Editing a minibinder against a CobQ/CobB/MinD/ParA domain protein

The target is a CobQ/CobB/MinD/ParA nucleotide binding domain-containing protein from Paracoccaceae.

Target sequence: MRTCMLDCAAGATQGDPMKTMTIAMQKGGAGKTALSRNLAALAAEEGQRVLLVDLDPQGTTRRWLTRRQADHPTMLDDDPEPGNLPEILPHLSSHFDLVVIDTPPQVPGWMQDVMGASDLVVIPSRASTDDLDAIGPTIGAASRAGVPFAFVMTMVNPQARLTDAAARELAQHGRVAPVNINNRIVYGEMGGAGQSVIEANNPDALAEMQRLWQYLKGVM

Starting binder, the first parent sequence: MKKKKSEKDLSSSEIKISISFIILLVAFRKNPTDKTLKKVKKQLEKFDKMIREMGPDDPDNKEEAEKVIKNMYKEFKKKVEEAEKKLKKKQ

Structure prediction before any mutation:
């Protein structure tokens, strides 16, 4: 159901349908939150109406949204129960062009349903053996949900030879974004400041995240 | 014809109040209790207050905006009445 219950109230537009992107990974700490925040901010800077939903009980992205000086992306006043999102999302289409969902690590029981309500699942992965060994449950949930997914290599050191080998292994399971997100101190600094690549005045971080966003927008 | 973005999108407050109602209504449907129903009813009261406090600037614009928002409220009110009836039957 693409029609929002607010259609009759707002006069539905004939523009592009709302898209939903879920950022999910098995293990925490490896760039998931940087992706969700920066992709949402970049989409909003292009003029899209973007909602960023934080389903991680730690709430770090909600706190980041509270720190922001910018008025985008949008944050809901009340977080929904995650299992209810599939029923809620169709009602948002008259008000948002993009919903970005930041999820907790691991694959909670509701995750497959949230993924199934999404247009794309983005799966960040480092090149480490631990990340590659742990990624199976996330892939399985996305596959069972029948949703397209894409891997993004994160925390990349440009001289590291392991990144290409890890990307080739992941490519056997699904598409791998042709843009790496490098290991950059500025991403951590942005979190504390309520900032994104748009505000941080770091052209290299901006360029790589923008290229990633353009790729992901194209595959949704 | 594409409307101005602010007119096509309800105000930020109207959007958030409406979406919070939907979130709470879905939570009630998944777990029907007096407590979850009370949250839905409280959200409907916030919506009612918003409508009563709306100040139209232009009679022509007032009529269109009021019609749209009053229809939303009417639909939400019906859903609360249905929720009350369902909860009484289960008790």
């Amino acid at each position: 159901m693409r029609t929002c219950m607010l259609d009759c109230a707002a006069g539905a537009t004939q523009g592009d349908p709302m898209k939903t992107m879920t950022i999910a990974m098995q293990k925490g700490g490896a760039g998931k939150t940087a992706l969700s925040r920066n992709l949402a901010a970049l989409a909003a800077e292009e003029g899209q109406r973007v909602l960023l939903v934080d389903l991680d009980p730690q709430g770090t992205t909600r706190r980041w949204l509270t720190r922001r000086q910018a008025d985008h992306p949008t944050m809901l006043d009340d977080d929904p129960e995650p299992g209810n999102l599939p029923e809620i999302l169709p009602h948002l289409s008259s008000h948002f062009d993009l919903v970005v969902i930041d999820t907790p690590p691991q694959v909670p029981g509701w995750m497959q349903d949230v993924m199934g309500a999404s247009d794309l699942v983005v799966i960040p992965s480092r090149a480490s053996t631990d990340d590659l060994d742990a990624i199976g449950p996330t892939i399985g949930a996305a596959s069972r949900a029948g949703v397209p997914f894409a891997f993004v290599m994160t925390m990349v050191n440009p001289q590291a030879r392991l990144t290409d080998a890890a990307a080739r292994e992941l490519a056997q399971h699904g598409r791998v974004a042709p843009v790496n997100i490098n290991n950059r101190i500025v991403y951590g600094e942005m979190g504390g400041a309520g900032q994104s690549v748009i505000e941080a005045n770091n052209p290299d971080a901006l360029a790589e995240m923008q290229r990633l966003w353009q790729y992901l927008k194209g595959v949704m | 014809m594409k409307k101005k973005k602010s007119e096509k999108d309800l105000s930020s407050s109207e959007i958030k109040i409406s979406i919070s109602f939907i979130i709470l209504l879905v939570a009630f449907r998944k777990n029907p209790t007096d407590k979850t129903l009370k949250k839905v009813k409280k959200q409907l009261e916030k919506f009612d207050k918003m409508i009563r406090e709306m100040g139209p600037d232009d009679p022509d614009n007032k009529e269109e905006a009021e019609k749209v928002i009053k229809n939303m409220y009417k639909e939400f009110k019906k859903k609360v009445e249905e929720a009350e009836k369902k909860l009484k039957k289960k008790q």

Nothing here is measured: every structure and every effect on binding is a model's prediction.

Trial 1. Say we engineer A27L into the binder's first helix: gain, loss, or no real change in binding? Prediction: a large loss. Ala27 only grazes the target's Asn84, and with leucine there the binder has no reliable modelled placement. The larger side chain may simply not fit. The edit is dropped.

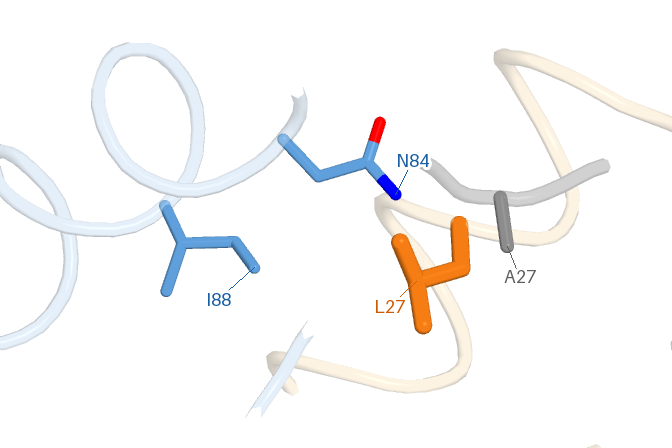
A27L beside the target's Asn84 and Ile88, with the old side chain gray, the new one orange and target residues blue. In every panel, a dashed line is a polar contact in that particular model; the text follows the consensus of the predictions, so the two can differ.

Trial 2. Judge the K8N variant: does binding drop? Prediction: no, it holds about steady. Neither lysine nor asparagine at this binder loop position keeps a lasting contact with the target, although the binder moves. The parent sequence stays.

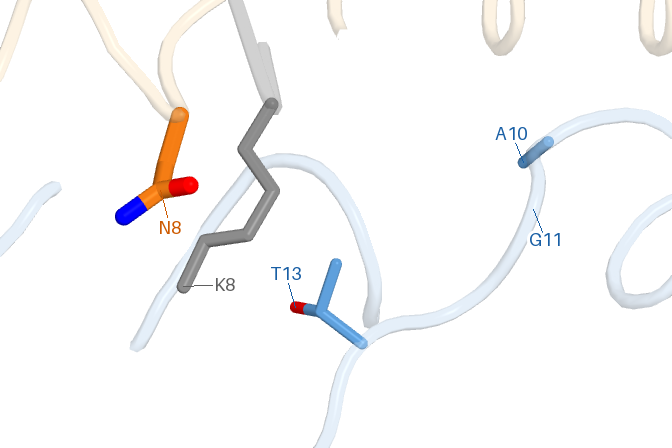
K8N with the target's Ala10, Gly11 and Thr13.

Trial 3. Give a verdict on I23K: tighter, looser, or the same binding? Prediction: looser. Ile23, on the first helix, rests against the target's Pro80 and Ile88. Lysine keeps those contacts and adds a hydrogen bond to the target's Asp78 backbone as the binder resettles. That bond probably cannot repay the cost of putting a charge on a hydrophobic patch. Ile23 stays.

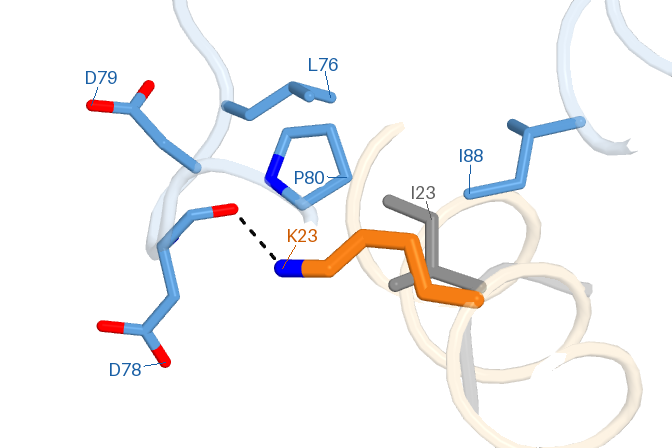
I23K with the target's Leu76, Asp78, Asp79, Pro80 and Ile88.

Trial 4. Suppose we put K79I into the third helix: gain, loss, or no real change? Prediction: no real change. Either side chain only brushes the target's Met5. The binder shifts, bringing its Lys16 against the target's Thr74 and its Ile23 against the target's Leu76, without predicted benefit. The edit is set aside.

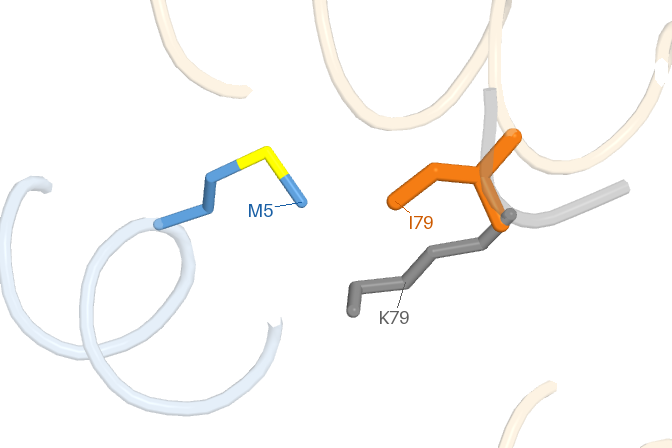
K79I beside the target's Met5.

Trial 5. Judge D9G: does binding drop? Prediction: no, it climbs. Asp9, in the binder's loop, forms a salt bridge with the target's Arg49, which glycine gives up. The binder repositions: Ser18 hydrogen-bonds to the target's His95, Ile22 reaches the target's Ile88, and Ile23 trades Ile88 for the target's Leu76. A more flexible loop may let the helix seat better. D9G enters the parent sequence.

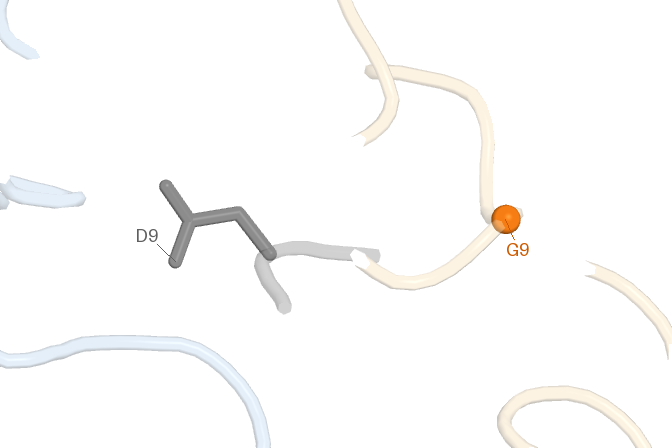
D9G, with the old binder overlaid on the new pose and no target residue near enough to draw.

Trial 6. What is the verdict on I23V: tighter, looser, or the same? Prediction: about the same. Valine keeps isoleucine's contacts with the target's Leu76 and Pro80 and adds Asp78 and Ile88 as the binder moves. The binder's Leu24 also meets Asp78, while its Lys16 leaves the target's Asp77 for Thr74. A smaller hydrophobic residue seems sufficient, but the parent sequence keeps Ile23.

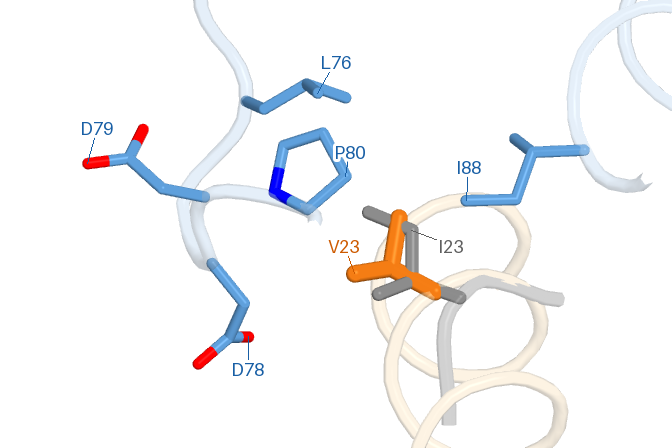
I23V with the target's Leu76, Asp78, Asp79, Pro80 and Ile88.

Trial 7. Say we introduce I22K: gain, loss, or no real change? Prediction: a loss. Ile22, on the first helix, lies against the target's Ile88 and His91; lysine keeps only His91. The binder shifts and loses contacts, including Ser18's hydrogen bond to the target's His95. New ones, such as a salt bridge from its Lys4 to the target's Asp97, apparently cannot replace the hydrophobic fit. Ile22 stays.

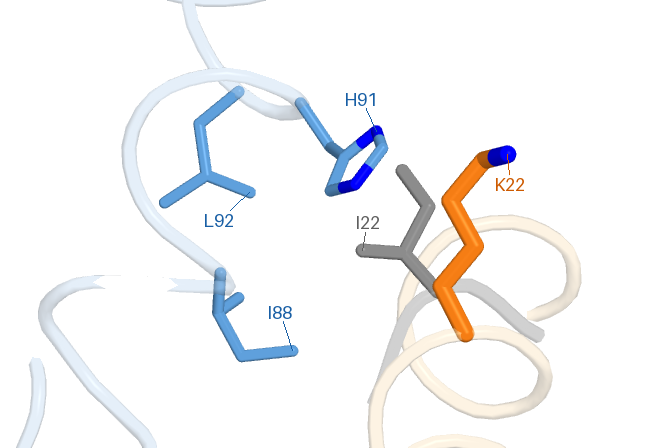
I22K with the target's Ile88, His91 and Leu92.

Trial 8. Judge V26A: does binding drop? Prediction: yes, sharply. Val26, on the first helix, nestles against the target's Asn84, Glu87 and Ile88. Alanine no longer reaches Glu87, and the binder's Lys16 loses a salt bridge to the target's Asp77. Valine's branched side chain probably fills space that a methyl group leaves empty. Val26 stays.

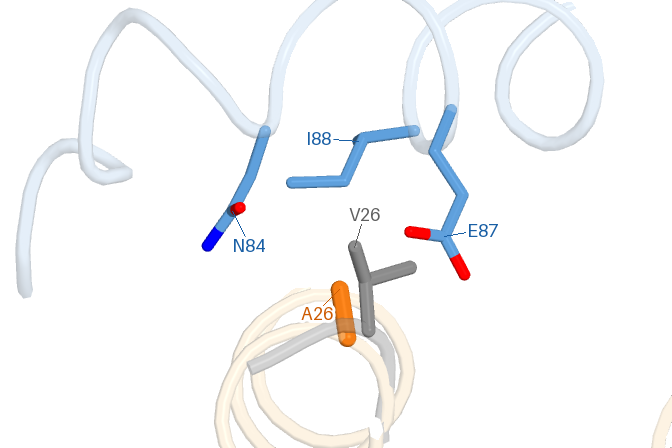
V26A with the target's Asn84, Glu87 and Ile88.

Trial 9. Give a verdict on E7L: tighter, looser, or the same? Prediction: tighter. Glu7, in the binder's loop, only skims the target's Gly47 and Arg49. Leucine settles against the target's Ser94 and His95, and its backbone hydrogen-bonds to that of Ser94. As the binder moves, its Val- and Ala-rich surfaces play no part; instead Ile19 and Met72 reach His95, while Lys16 leaves the target's Asp77. Leucine seems to anchor the loop, and E7L joins the parent sequence.

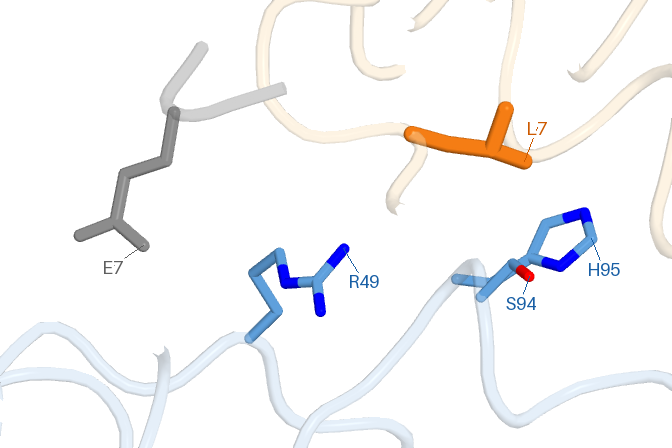
E7L with the target's Arg49, Ser94 and His95, the old binder overlaid on the new pose.

Trial 10. Suppose we make F76K in the third helix: gain, loss, or no real change? Prediction: a loss. Phe76 lightly touches the target's His91, whereas lysine grazes the target's Leu6. The binder shifts, and although its Lys16 regains the target's Asp77, its Leu7 loses its hold on Ser94 and His95. The aromatic ring may support the binder's overall placement. Phe76 stays.

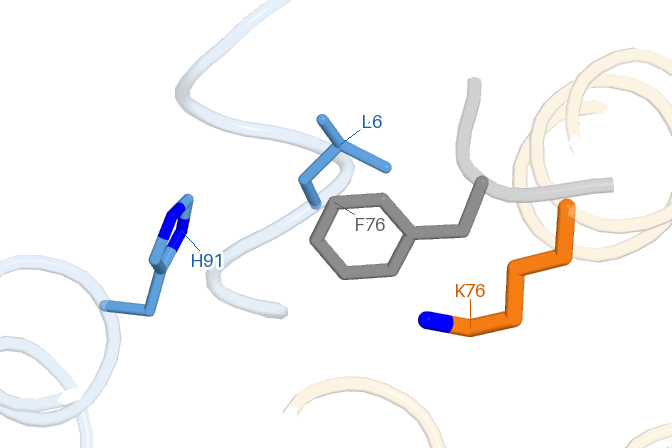
F76K with the target's Leu6 and His91.

Trial 11. Judge K3L, near the binder's N-terminus: does binding drop? Prediction: yes, it drops. Neither side chain holds on to the target, so direct contacts do not explain this. The backbone hydrogen bond between the binder's Leu7 and the target's Ser94 disappears, suggesting an indirect effect on the loop. Lys3 stays.

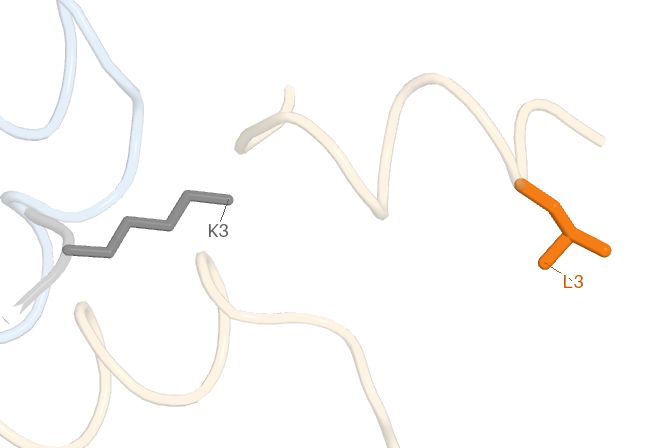
K3L, with the old binder overlaid on the new pose and no target residue near enough to draw.

Trial 12. Your verdict on I19V: tighter, looser, or the same? Prediction: tighter. Ile19, on the first helix, contacts the target's Leu76, Leu92, His95 and Phe96. Valine lets go of Leu76 and keeps the rest. The shorter side chain may fit more comfortably, though the contacts alone do not explain the gain. I19V joins the parent sequence.

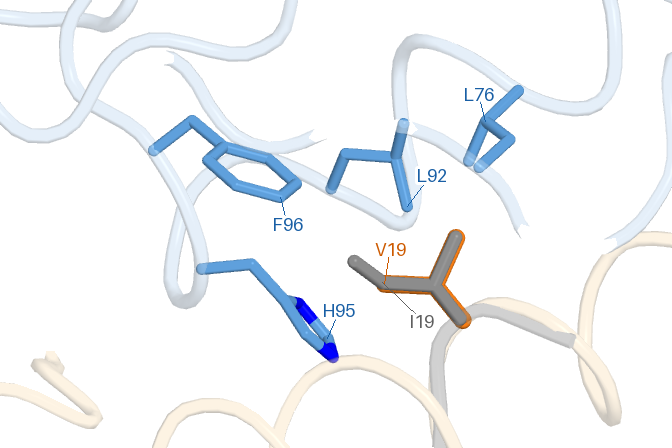
I19V with the target's Leu76, Leu92, His95 and Phe96.

Trial 13. Say we engineer L7I into the loop: gain, loss, or no real change? Prediction: a loss. Isoleucine leaves leucine's place against the target's Ser94 and His95 and lies against Arg49 instead. The binder moves, and the hydrogen bonds from its residue 7 and Lys5 to Ser94 both vanish. The two side chains are isomers, so shape probably matters. Leu7 stays.

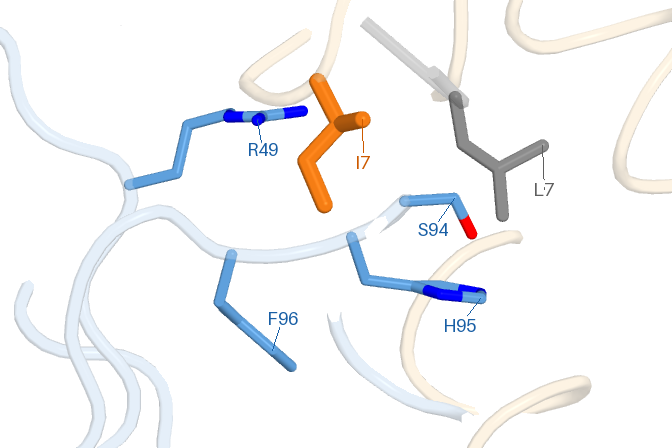
L7I with the target's Arg49, Ser94, His95 and Phe96, the old binder overlaid on the new pose.

Trial 14. Judge L7V: does binding drop? Prediction: yes, it drops. Valine gives up leucine's grip on the target's Ser94 and His95 and finds no stable partner. The binder shifts, and its Lys5 again loses the bond to Ser94. Like isoleucine, valine branches next to the backbone, which may not suit this site. Leu7 stays.

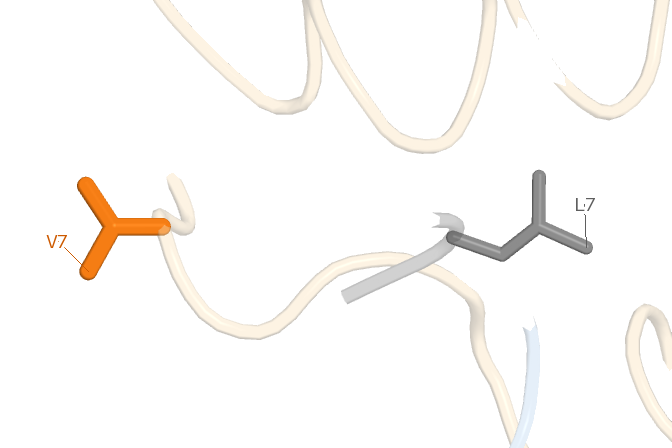
L7V, with no target residue near enough to draw.

Trial 15. Give a verdict on L7F: tighter, looser, or the same? Prediction: looser. Phenylalanine also abandons the target's Ser94 and His95 for Arg49, and the binder's Lys5 loses its bond to Ser94. In the new placement the binder's Val19 reaches the target's Leu76, but its Lys8 comes near the like-charged Arg49. The ring may be too bulky for leucine's site. Leu7 stays.

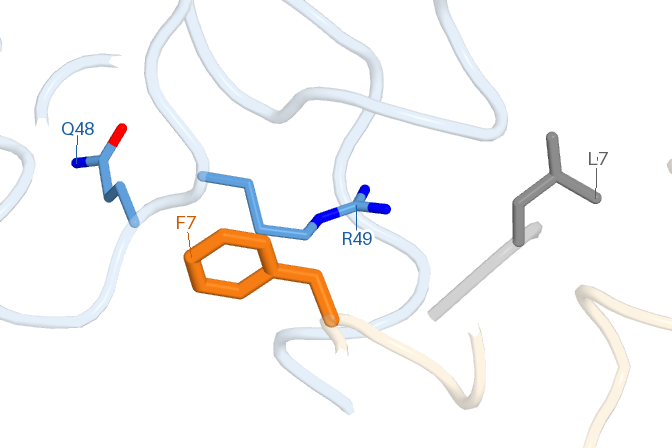
L7F with the target's Gln48 and Arg49.

Trial 16. Suppose we try I23V on the present parent sequence: gain, loss, or no real change? Prediction: no real change. Valine keeps isoleucine's contacts with the target's Pro80 and Ile88 but loses Leu76, while the binder's Lys30 gains a salt bridge to the target's Glu87. Again either hydrophobic residue seems to serve, and Ile23 stays.

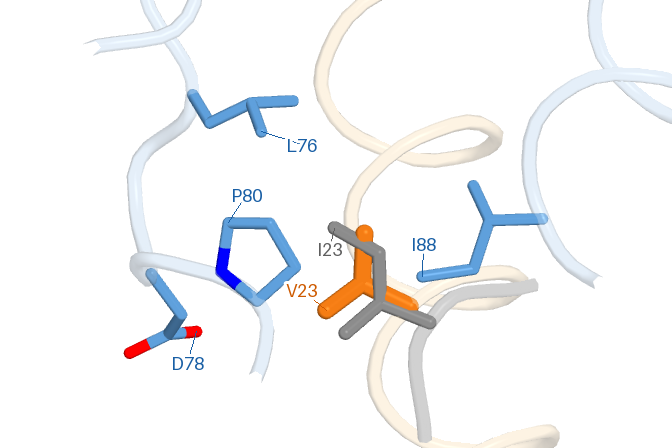
I23V with the target's Leu76, Asp78, Pro80 and Ile88.

The best design overall carries E7L+D9G+I19V. It is predicted to bind far better than the starting binder, with a confidently modelled interface.

Final sequence: MKKKKSLKGLSSSEIKISVSFIILLVAFRKNPTDKTLKKVKKQLEKFDKMIREMGPDDPDNKEEAEKVIKNMYKEFKKKVEEAEKKLKKKQ

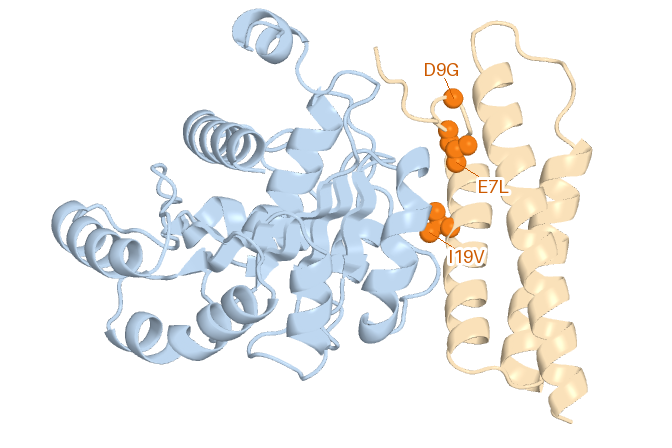
The final complex, with the target pale blue, the binder pale orange and side chains that differ from the start as orange spheres.

What does this target want from a binder? The predictions favor a hydrophobic stripe along the first helix: valine at 19 against the target's Leu92, His95 and Phe96; isoleucine at 22 against His91; isoleucine or valine at 23 against Pro80 and Ile88; and valine at 26 against Asn84, Glu87 and Ile88. Beside that stripe, the binder's Ser18 hydrogen-bonds to the target's His95 and its Arg29 pairs with Glu87, though neither is varied in these trials.

In the loop, the predictions favor leucine at 7, holding the target's Ser94 and His95, and glycine at 9, even at the price of a salt bridge. They also favor keeping the binder's Lys3 and Phe76, probably for indirect support. They count against lysine at 22, 23 or 76, alanine at 26, leucine at 3 or 27, and isoleucine, valine or phenylalanine at 7.